Nanobody variants against a putative monooxygenase

The target is a putative monooxygenase: MTTQFPRIVHVDDAEPNRRRGGDLRAMLTPTAVGATSGFMGLAIVQPGERIGEHYHPYSEEFVYVVCGDLEVDLDGVPHALGPDQGLMIPVDMRHRFRNVGRTEARMVFHLGPLAPRPDLGHVDTEETPRALPPEHAEVTS

The starting nanobody, numbered sequentially along its chain: QLQLVESGGGLVQAGGSMRLSCAASRNLDFYSVGWHRQAPGKQRELVAKIFDDETDYADSVKGRFTISRDNTKNTVYLQMNSLKVEDTAVYYCAALEYPAGNEYWGQGTQVTVSS

Backbone model:
Amino acid sequence: MTTQFPRIVHVDDAEPNRRRGGDLRAMLTPTAVGATSGFMGLAIVQPGERIGEHYHPYSEEFVYVVCGDLEVDLDGVPHALGPDQGLMIPVDMRHRFRNVGRTEARMVFHLGPLAPRPDLGHVDTEETPRALPPEHAEVTS
Amino acid sequence: QLQLVESGGGLVQAGGSMRLSCAASRNLDFYSVGWHRQAPGKQRELVAKIFDDETDYADSVKGRFTISRDNTKNTVYLQMNSLKVEDTAVYYCAALEYPAGNEYWGQGTQVTVSS
């Protein structure tokens, strides 16, 4: 049998996901490390960028701000969120992160539990500039 | 990263059958894999998808098309039976990575159903 030590993941090993804005790097995921209870990664948000408004029907989202000055809109109400602050966003609560500072913002995010299927984990509540196939909209009955 | 290559398309008579294959460059555990199609001048539409053992189909193909996967070959198939002229389209394989939401698309394969 081969070594069974857990895999250590660097942020550069994760593909950037800019679907909702910013640069989201899911690092500790089922595909990467065999995670079963949730996933974790790093969000990188440049000055003036945002992570577009959405909610999670199955997951709580835990965040910890490493650096930068953010505002988080929780069900439309803005709150300041800065370095060394943490926040848990409940299931179904709409949220948007905006970098309101002059430097790059970085925050760790963790979602758990996992949604039952990939297409059920996020529900966008605003349009983003990303060109994505409409697979979710075509399957809903 | 993940690469998808479709094969199996071509010309077929109405009422005939055809099987499309989508070969992946790595294991498809934790991917939702689907077939989409786009006829000329029309919007791309989802035809079928599979995640784990769960499958979903567009109403227009239920009972005629079957999606399946062979994890030992990292391949997803679309078996198309009782083909109709309106099934003529370019068929694309797509995968949605859980949970990051990254999407990967194949190049497409043409299916032409002649009367």

All structures and binding outcomes here are predictions, computed rather than measured.

Trial 1. The starting binder has no reliable pose, so its contacts are unknown. What does Phe30Tyr + Phe51Leu + Ala100Gly, one mutation in each CDR, do to it?

Prediction: The variant ranks lower, and the start remains the current lead. It cannot be placed reliably either, so no contacts explain the drop.

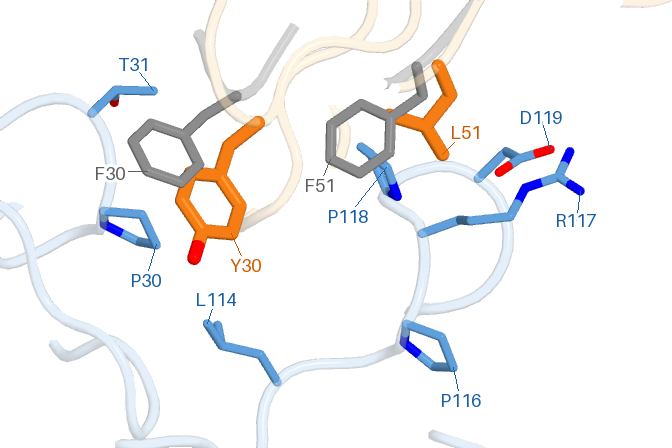
Phe51Leu and Phe30Tyr, old side chains gray and new ones orange, with target residues including Pro30, Arg117 and Pro118 in blue. The close-ups each come from a single predicted structure, whose polar contacts are dashed; the text counts only contacts that most of the models share.

Trial 2. The binder's Ser32, in CDR1, is small and polar, with no known partners. How does Ser32Leu fare?

Prediction: Computed binding goes up sharply, making this the current lead. The binder now takes a definite pose, with Leu32 against target Pro118 and Asp119. Leucine probably covers the nonpolar proline ring in a way serine cannot.

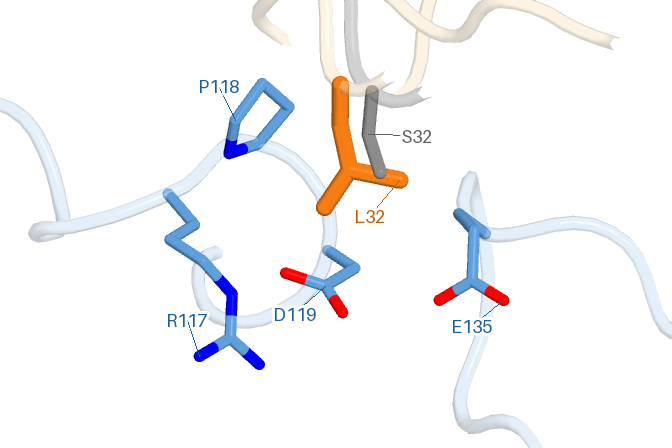
Ser32Leu with target Arg117, Pro118 and Asp119.

Trial 3. In CDR3, Leu96 rests on target Pro118 and Asp119, Asn102 has no lasting partner, and Glu103 forms a salt bridge with target Arg19. What follows from Leu96Arg + Asn102Arg + Glu103Leu?

Prediction: The design ranks lower. Arg102 pairs with target Glu15, but Leu103 trades its salt bridge for contact with target His136, and binder Arg26 loses a hydrogen bond to target Thr31. Arg96 keeps its packing but lies near target Arg19, so repulsion may replace attraction there.

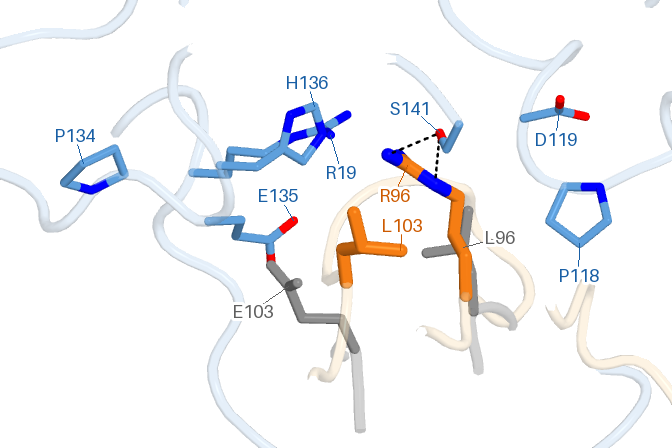
Leu96Arg and Glu103Leu with target Arg19, Pro118, Asp119 and His136.

Trial 4. Binder Leu32 lies against target Pro118 and Asp119. What happens with the aromatic replacement Leu32Tyr?

Prediction: Predicted affinity falls steeply, and the pose becomes uncertain. The longer, rigid ring probably fits poorly where leucine sits.

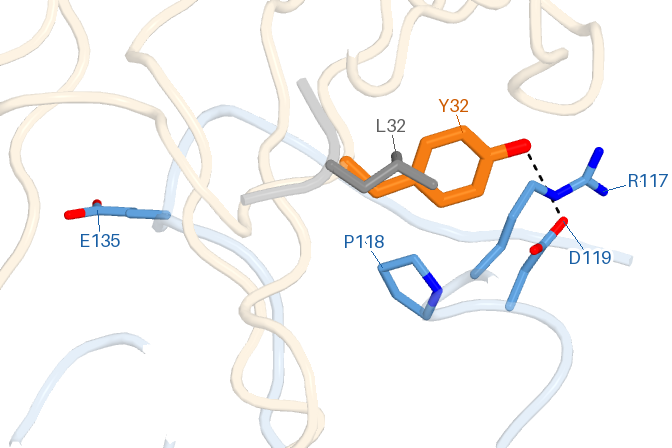
Leu32Tyr with target Arg117, Pro118 and Asp119.

Trial 5. In CDR1, Asp29 grazes target Thr31 and Tyr31 leans on it. Tyr98, in CDR3, contacts target Pro30 and the Leu114 to Pro118 stretch, hydrogen bonding to that stretch's backbone. How does Asp29Asn + Tyr31His + Tyr98Glu compare?

Prediction: Computed binding goes down. The binder shifts, Asn29 has no stable contact, His31 only brushes target Thr31, and Glu98 retains just target Pro30. Losing the tyrosine's packing and backbone bonds at 98 is a plausible cause, though this trial does not isolate it.

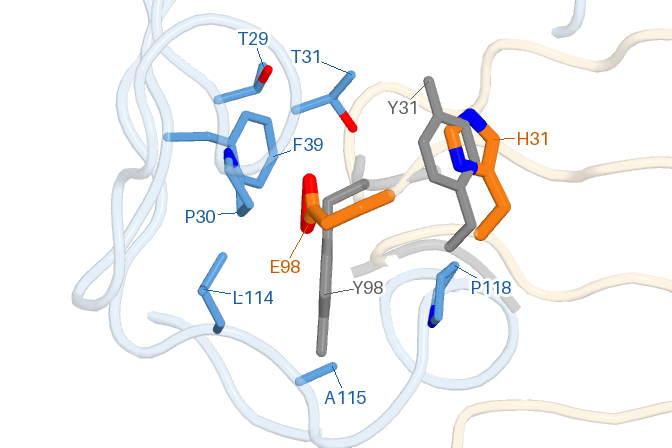
Tyr98Glu and Tyr31His with target Pro30, Thr31, Leu114 and Ala115.

Trial 6. In CDR3, Pro99 touches target Ala26 and Phe39, while Ala100 touches target His122. What does moving the proline along with Pro99Ser + Ala100Pro do?

Prediction: The pair ranks higher and becomes part of the current lead. Ser99 hydrogen bonds to target Arg20 and His122, and Pro100 settles on target Leu24, Ala26, Phe39 and Phe109. The binder's backbone gains hydrogen bonds to target Asn17, as does Tyr104 to target Glu15. Together the mutations seem to match polar and nonpolar partners better.

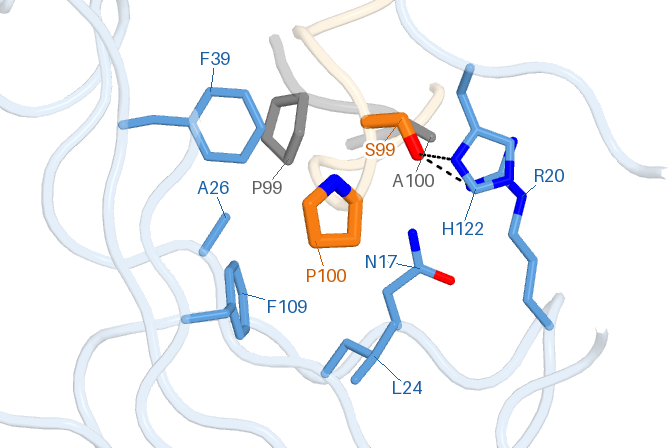
Ala100Pro and Pro99Ser with target Asn17, Arg20, Leu24, Phe39 and His122.

Trial 7. Binder Asp29 skims target Thr31, and Leu32 sits on target Pro118 and Asp119. Where does Asp29Leu + Leu32Trp rank?

Prediction: It ranks far lower. Leu29 remains peripheral. Trp32 keeps both partners and adds a hydrogen bond to target Asp119, but binder Leu96 loses target Pro118. The bulky indole may crowd out its neighbor.

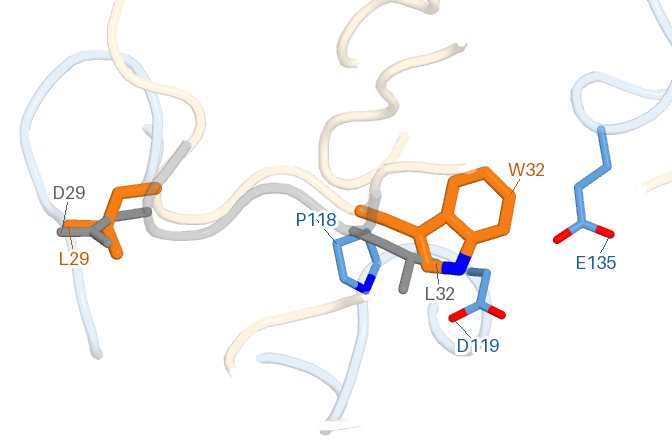
Leu32Trp and Asp29Leu with target Pro118, Asp119 and Glu135.

Trial 8. Phe51, in CDR2, covers target Arg117 and Pro118, and binder Leu96 and Tyr98 meet the same proline. What is the effect of Phe51Leu + Leu96Val + Tyr98Leu?

Prediction: The set is predicted to be strongly deleterious, with no dependable pose. All the replacements are hydrophobic, which suggests that this patch also needs reach, ring shape or tyrosine's hydrogen bonding.

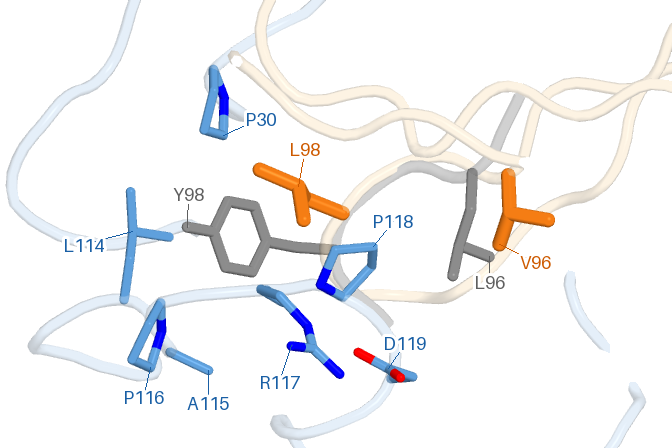
Tyr98Leu and Leu96Val with target Pro30, Ala115, Pro118 and Asp119.

Trial 9. Binder Leu32, Phe51 and Tyr98 all border target Pro118. What if two grow and one shrinks, in Leu32Tyr + Phe51Trp + Tyr98Leu?

Prediction: Computed binding goes down a long way, and the binder's placement is unresolved. Leu32Tyr alone has a similar effect in trial 4, so little can be concluded about Trp51 or Leu98.

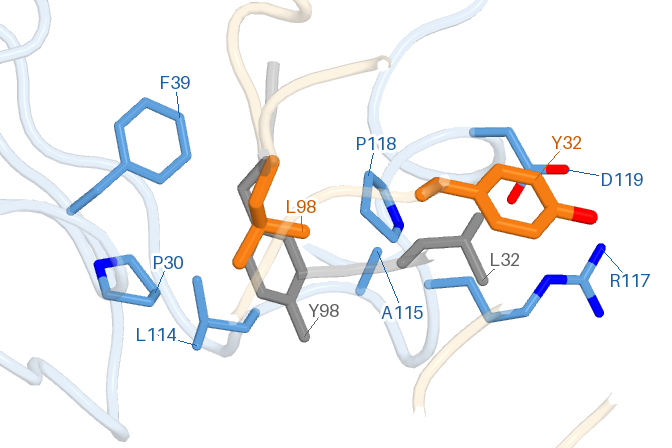
Tyr98Leu and Leu32Tyr with target Pro30, Phe39, Pro118 and Asp119.

Trial 10. Binder Phe51 contacts target Arg117 and Pro118. Glu97, in CDR3, hydrogen bonds to target Thr31, and Ser99 to target Arg20 and His122. How does Phe51His + Glu97Met + Ser99Thr perform?

Prediction: Predicted affinity falls greatly. In a shifted pose, His51 and Met97 keep their packing, but the hydrogen bonds from 97 and 99 disappear. Thr99 moves onto target Ala26 and Phe39, while Pro100 leaves target Leu24 and Phe109. Lost polar pairing and a displaced loop may both contribute.

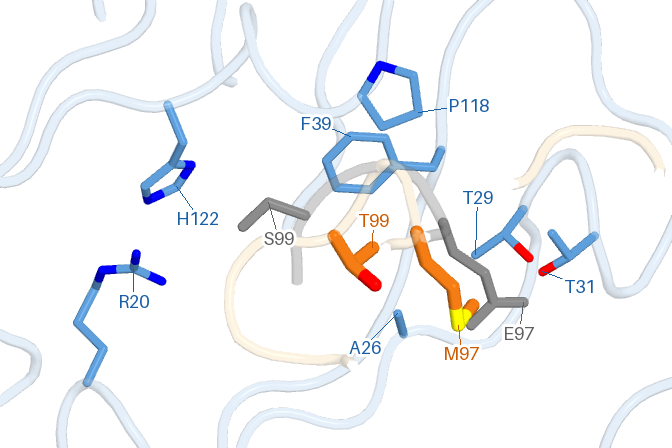
Ser99Thr and Glu97Met with target Arg20, Thr31, Phe39 and His122.

Trial 11. The ring of binder Phe51 lies on target Arg117 and Pro118. Does adding a hydroxyl through Phe51Tyr matter?

Prediction: The mutation is predicted to be about neutral, and the current lead keeps Phe51. Tyr51 meets the same residues, suggesting that the ring does the work.

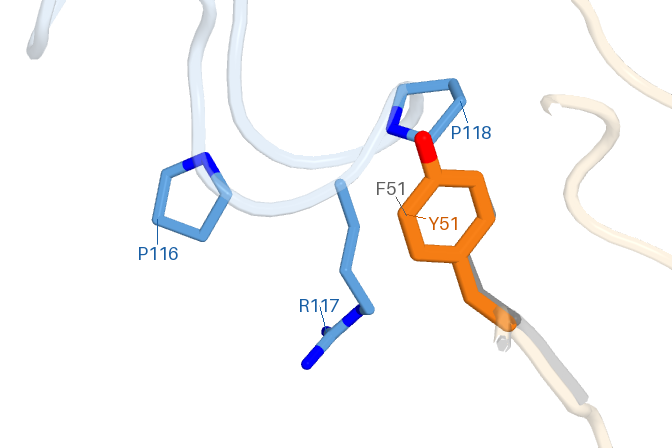
Phe51Tyr with target Pro116, Arg117 and Pro118.

Trial 12. Binder Tyr31 touches target Thr31, while Phe51 and Tyr98 share target Arg117 and Pro118. What comes of Tyr31Pro + Phe51Ile + Tyr98Ala?

Prediction: The variant ranks much lower and has no trustworthy pose. Removing these rings probably strips away much of the packing surface, and proline may also distort CDR1.

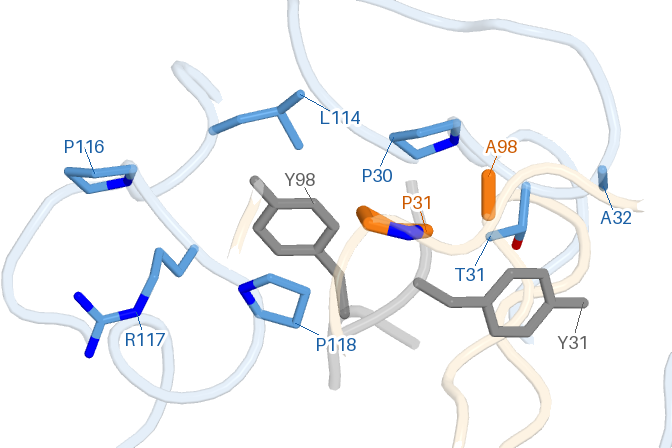
Tyr98Ala and Tyr31Pro, laid onto the earlier design's pose, with target Pro30, Thr31 and Pro118.

Trial 13. Binder Tyr98 nestles among target Pro30, Phe39, Leu114, Ala115, Arg117 and Pro118, hydrogen bonding to the Ala115 backbone. What does Tyr98Gln do alone?

Prediction: Computed binding goes down. Gln98 keeps the hydrogen bond and touches target Phe39, Pro118 and Gly121, but loses the remaining packing. Binder Leu96 also parts from target Pro118 and Asp119. The hydrogen bond apparently cannot stand in for the ring's broad surface.

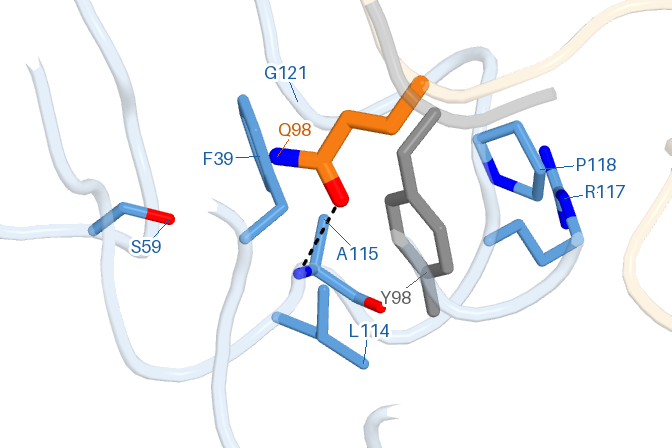
Tyr98Gln with target Phe39, Ala115, Pro118 and Gly121.

Trial 14. Phe30, in CDR1, rests on target Pro30 and Thr31. Glu54, in CDR2, forms a salt bridge with target Arg117, and Ser99 bonds to target Arg20 and His122. How does Phe30Gly + Glu54Asp + Ser99Gly fare?

Prediction: Predicted affinity rises, and all three mutations enter the current lead. The new residues' own contacts do not explain this, since the glycines hardly reach the target and Asp54 has no steady partner. The binder shifts, however: Leu32 reaches target Arg117, Tyr98 bonds to the backbone of target Pro116, and Pro100 meets target Asn17, while packing on target Phe39 and Phe109 is lost. Smaller side chains may allow a better overall fit.

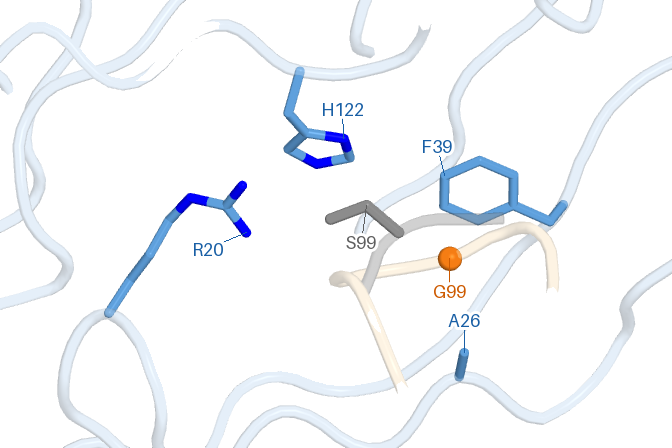
Ser99Gly with target Arg20, Ala26, Phe39 and His122.

Trial 15. Binder Gly99 makes only glancing contact with target Ala26, Phe39 and His122. What does Gly99Thr change?

Prediction: The design ranks lower. Thr99 presses on target Arg20 and His122, and packing on target Phe39 returns, but the pose moves and the contacts gained in trial 14 vanish. A branched side chain probably prevents the seating that glycine allows.

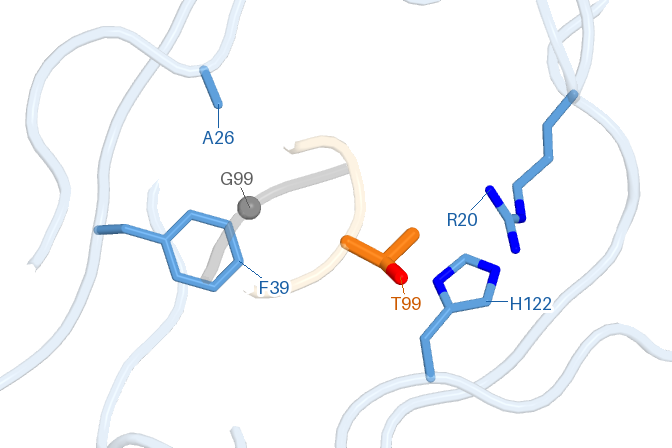
Gly99Thr with target Arg20, Ala26, Phe39 and His122.

The best design is that of trial 14, which ranks far higher than the start and differs from it by Phe30Gly + Ser32Leu + Glu54Asp + Pro99Gly + Ala100Pro: QLQLVESGGGLVQAGGSMRLSCAASRNLDGYLVGWHRQAPGKQRELVAKIFDDDTDYADSVKGRFTISRDNTKNTVYLQMNSLKVEDTAVYYCAALEYGPGNEYWGQGTQVTVSS

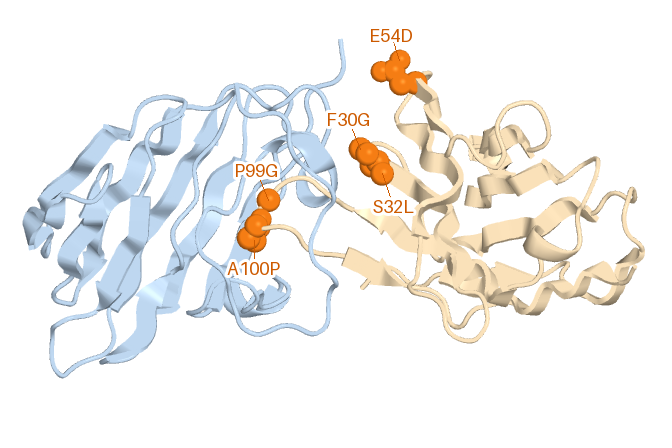
The final complex, target pale blue and binder pale orange, with side chains that differ from the start as orange spheres.

The predictions favor a binder that surrounds target Pro118 with well-fitted nonpolar side chains: leucine at 32 and 96, phenylalanine or tyrosine at 51, and tyrosine at 98, which also bonds to the target backbone at Ala115 and Pro116. Single mutations support Leu32 and Tyr98 most directly. Further along CDR3, the favored arrangement is glycine at 99 followed by a proline lying on target Asn17, Leu24 and Ala26.

Around this core in the confidently modeled final complex, binder Tyr31 and Glu97 hold target Thr31. Binder Lys49 and Asp56 form salt bridges with target Asp119 and Arg117 respectively, and binder Gln1 and Asn102 hydrogen bond to target Glu15 and Asn17.

The predictions disfavor large aromatics at 32, loss of the ring at 98 and threonine at 99. Less certainly, since the evidence comes from combined mutations, they also disfavor positive charge near target Arg19 and loss of the hydrogen bond from binder Glu97.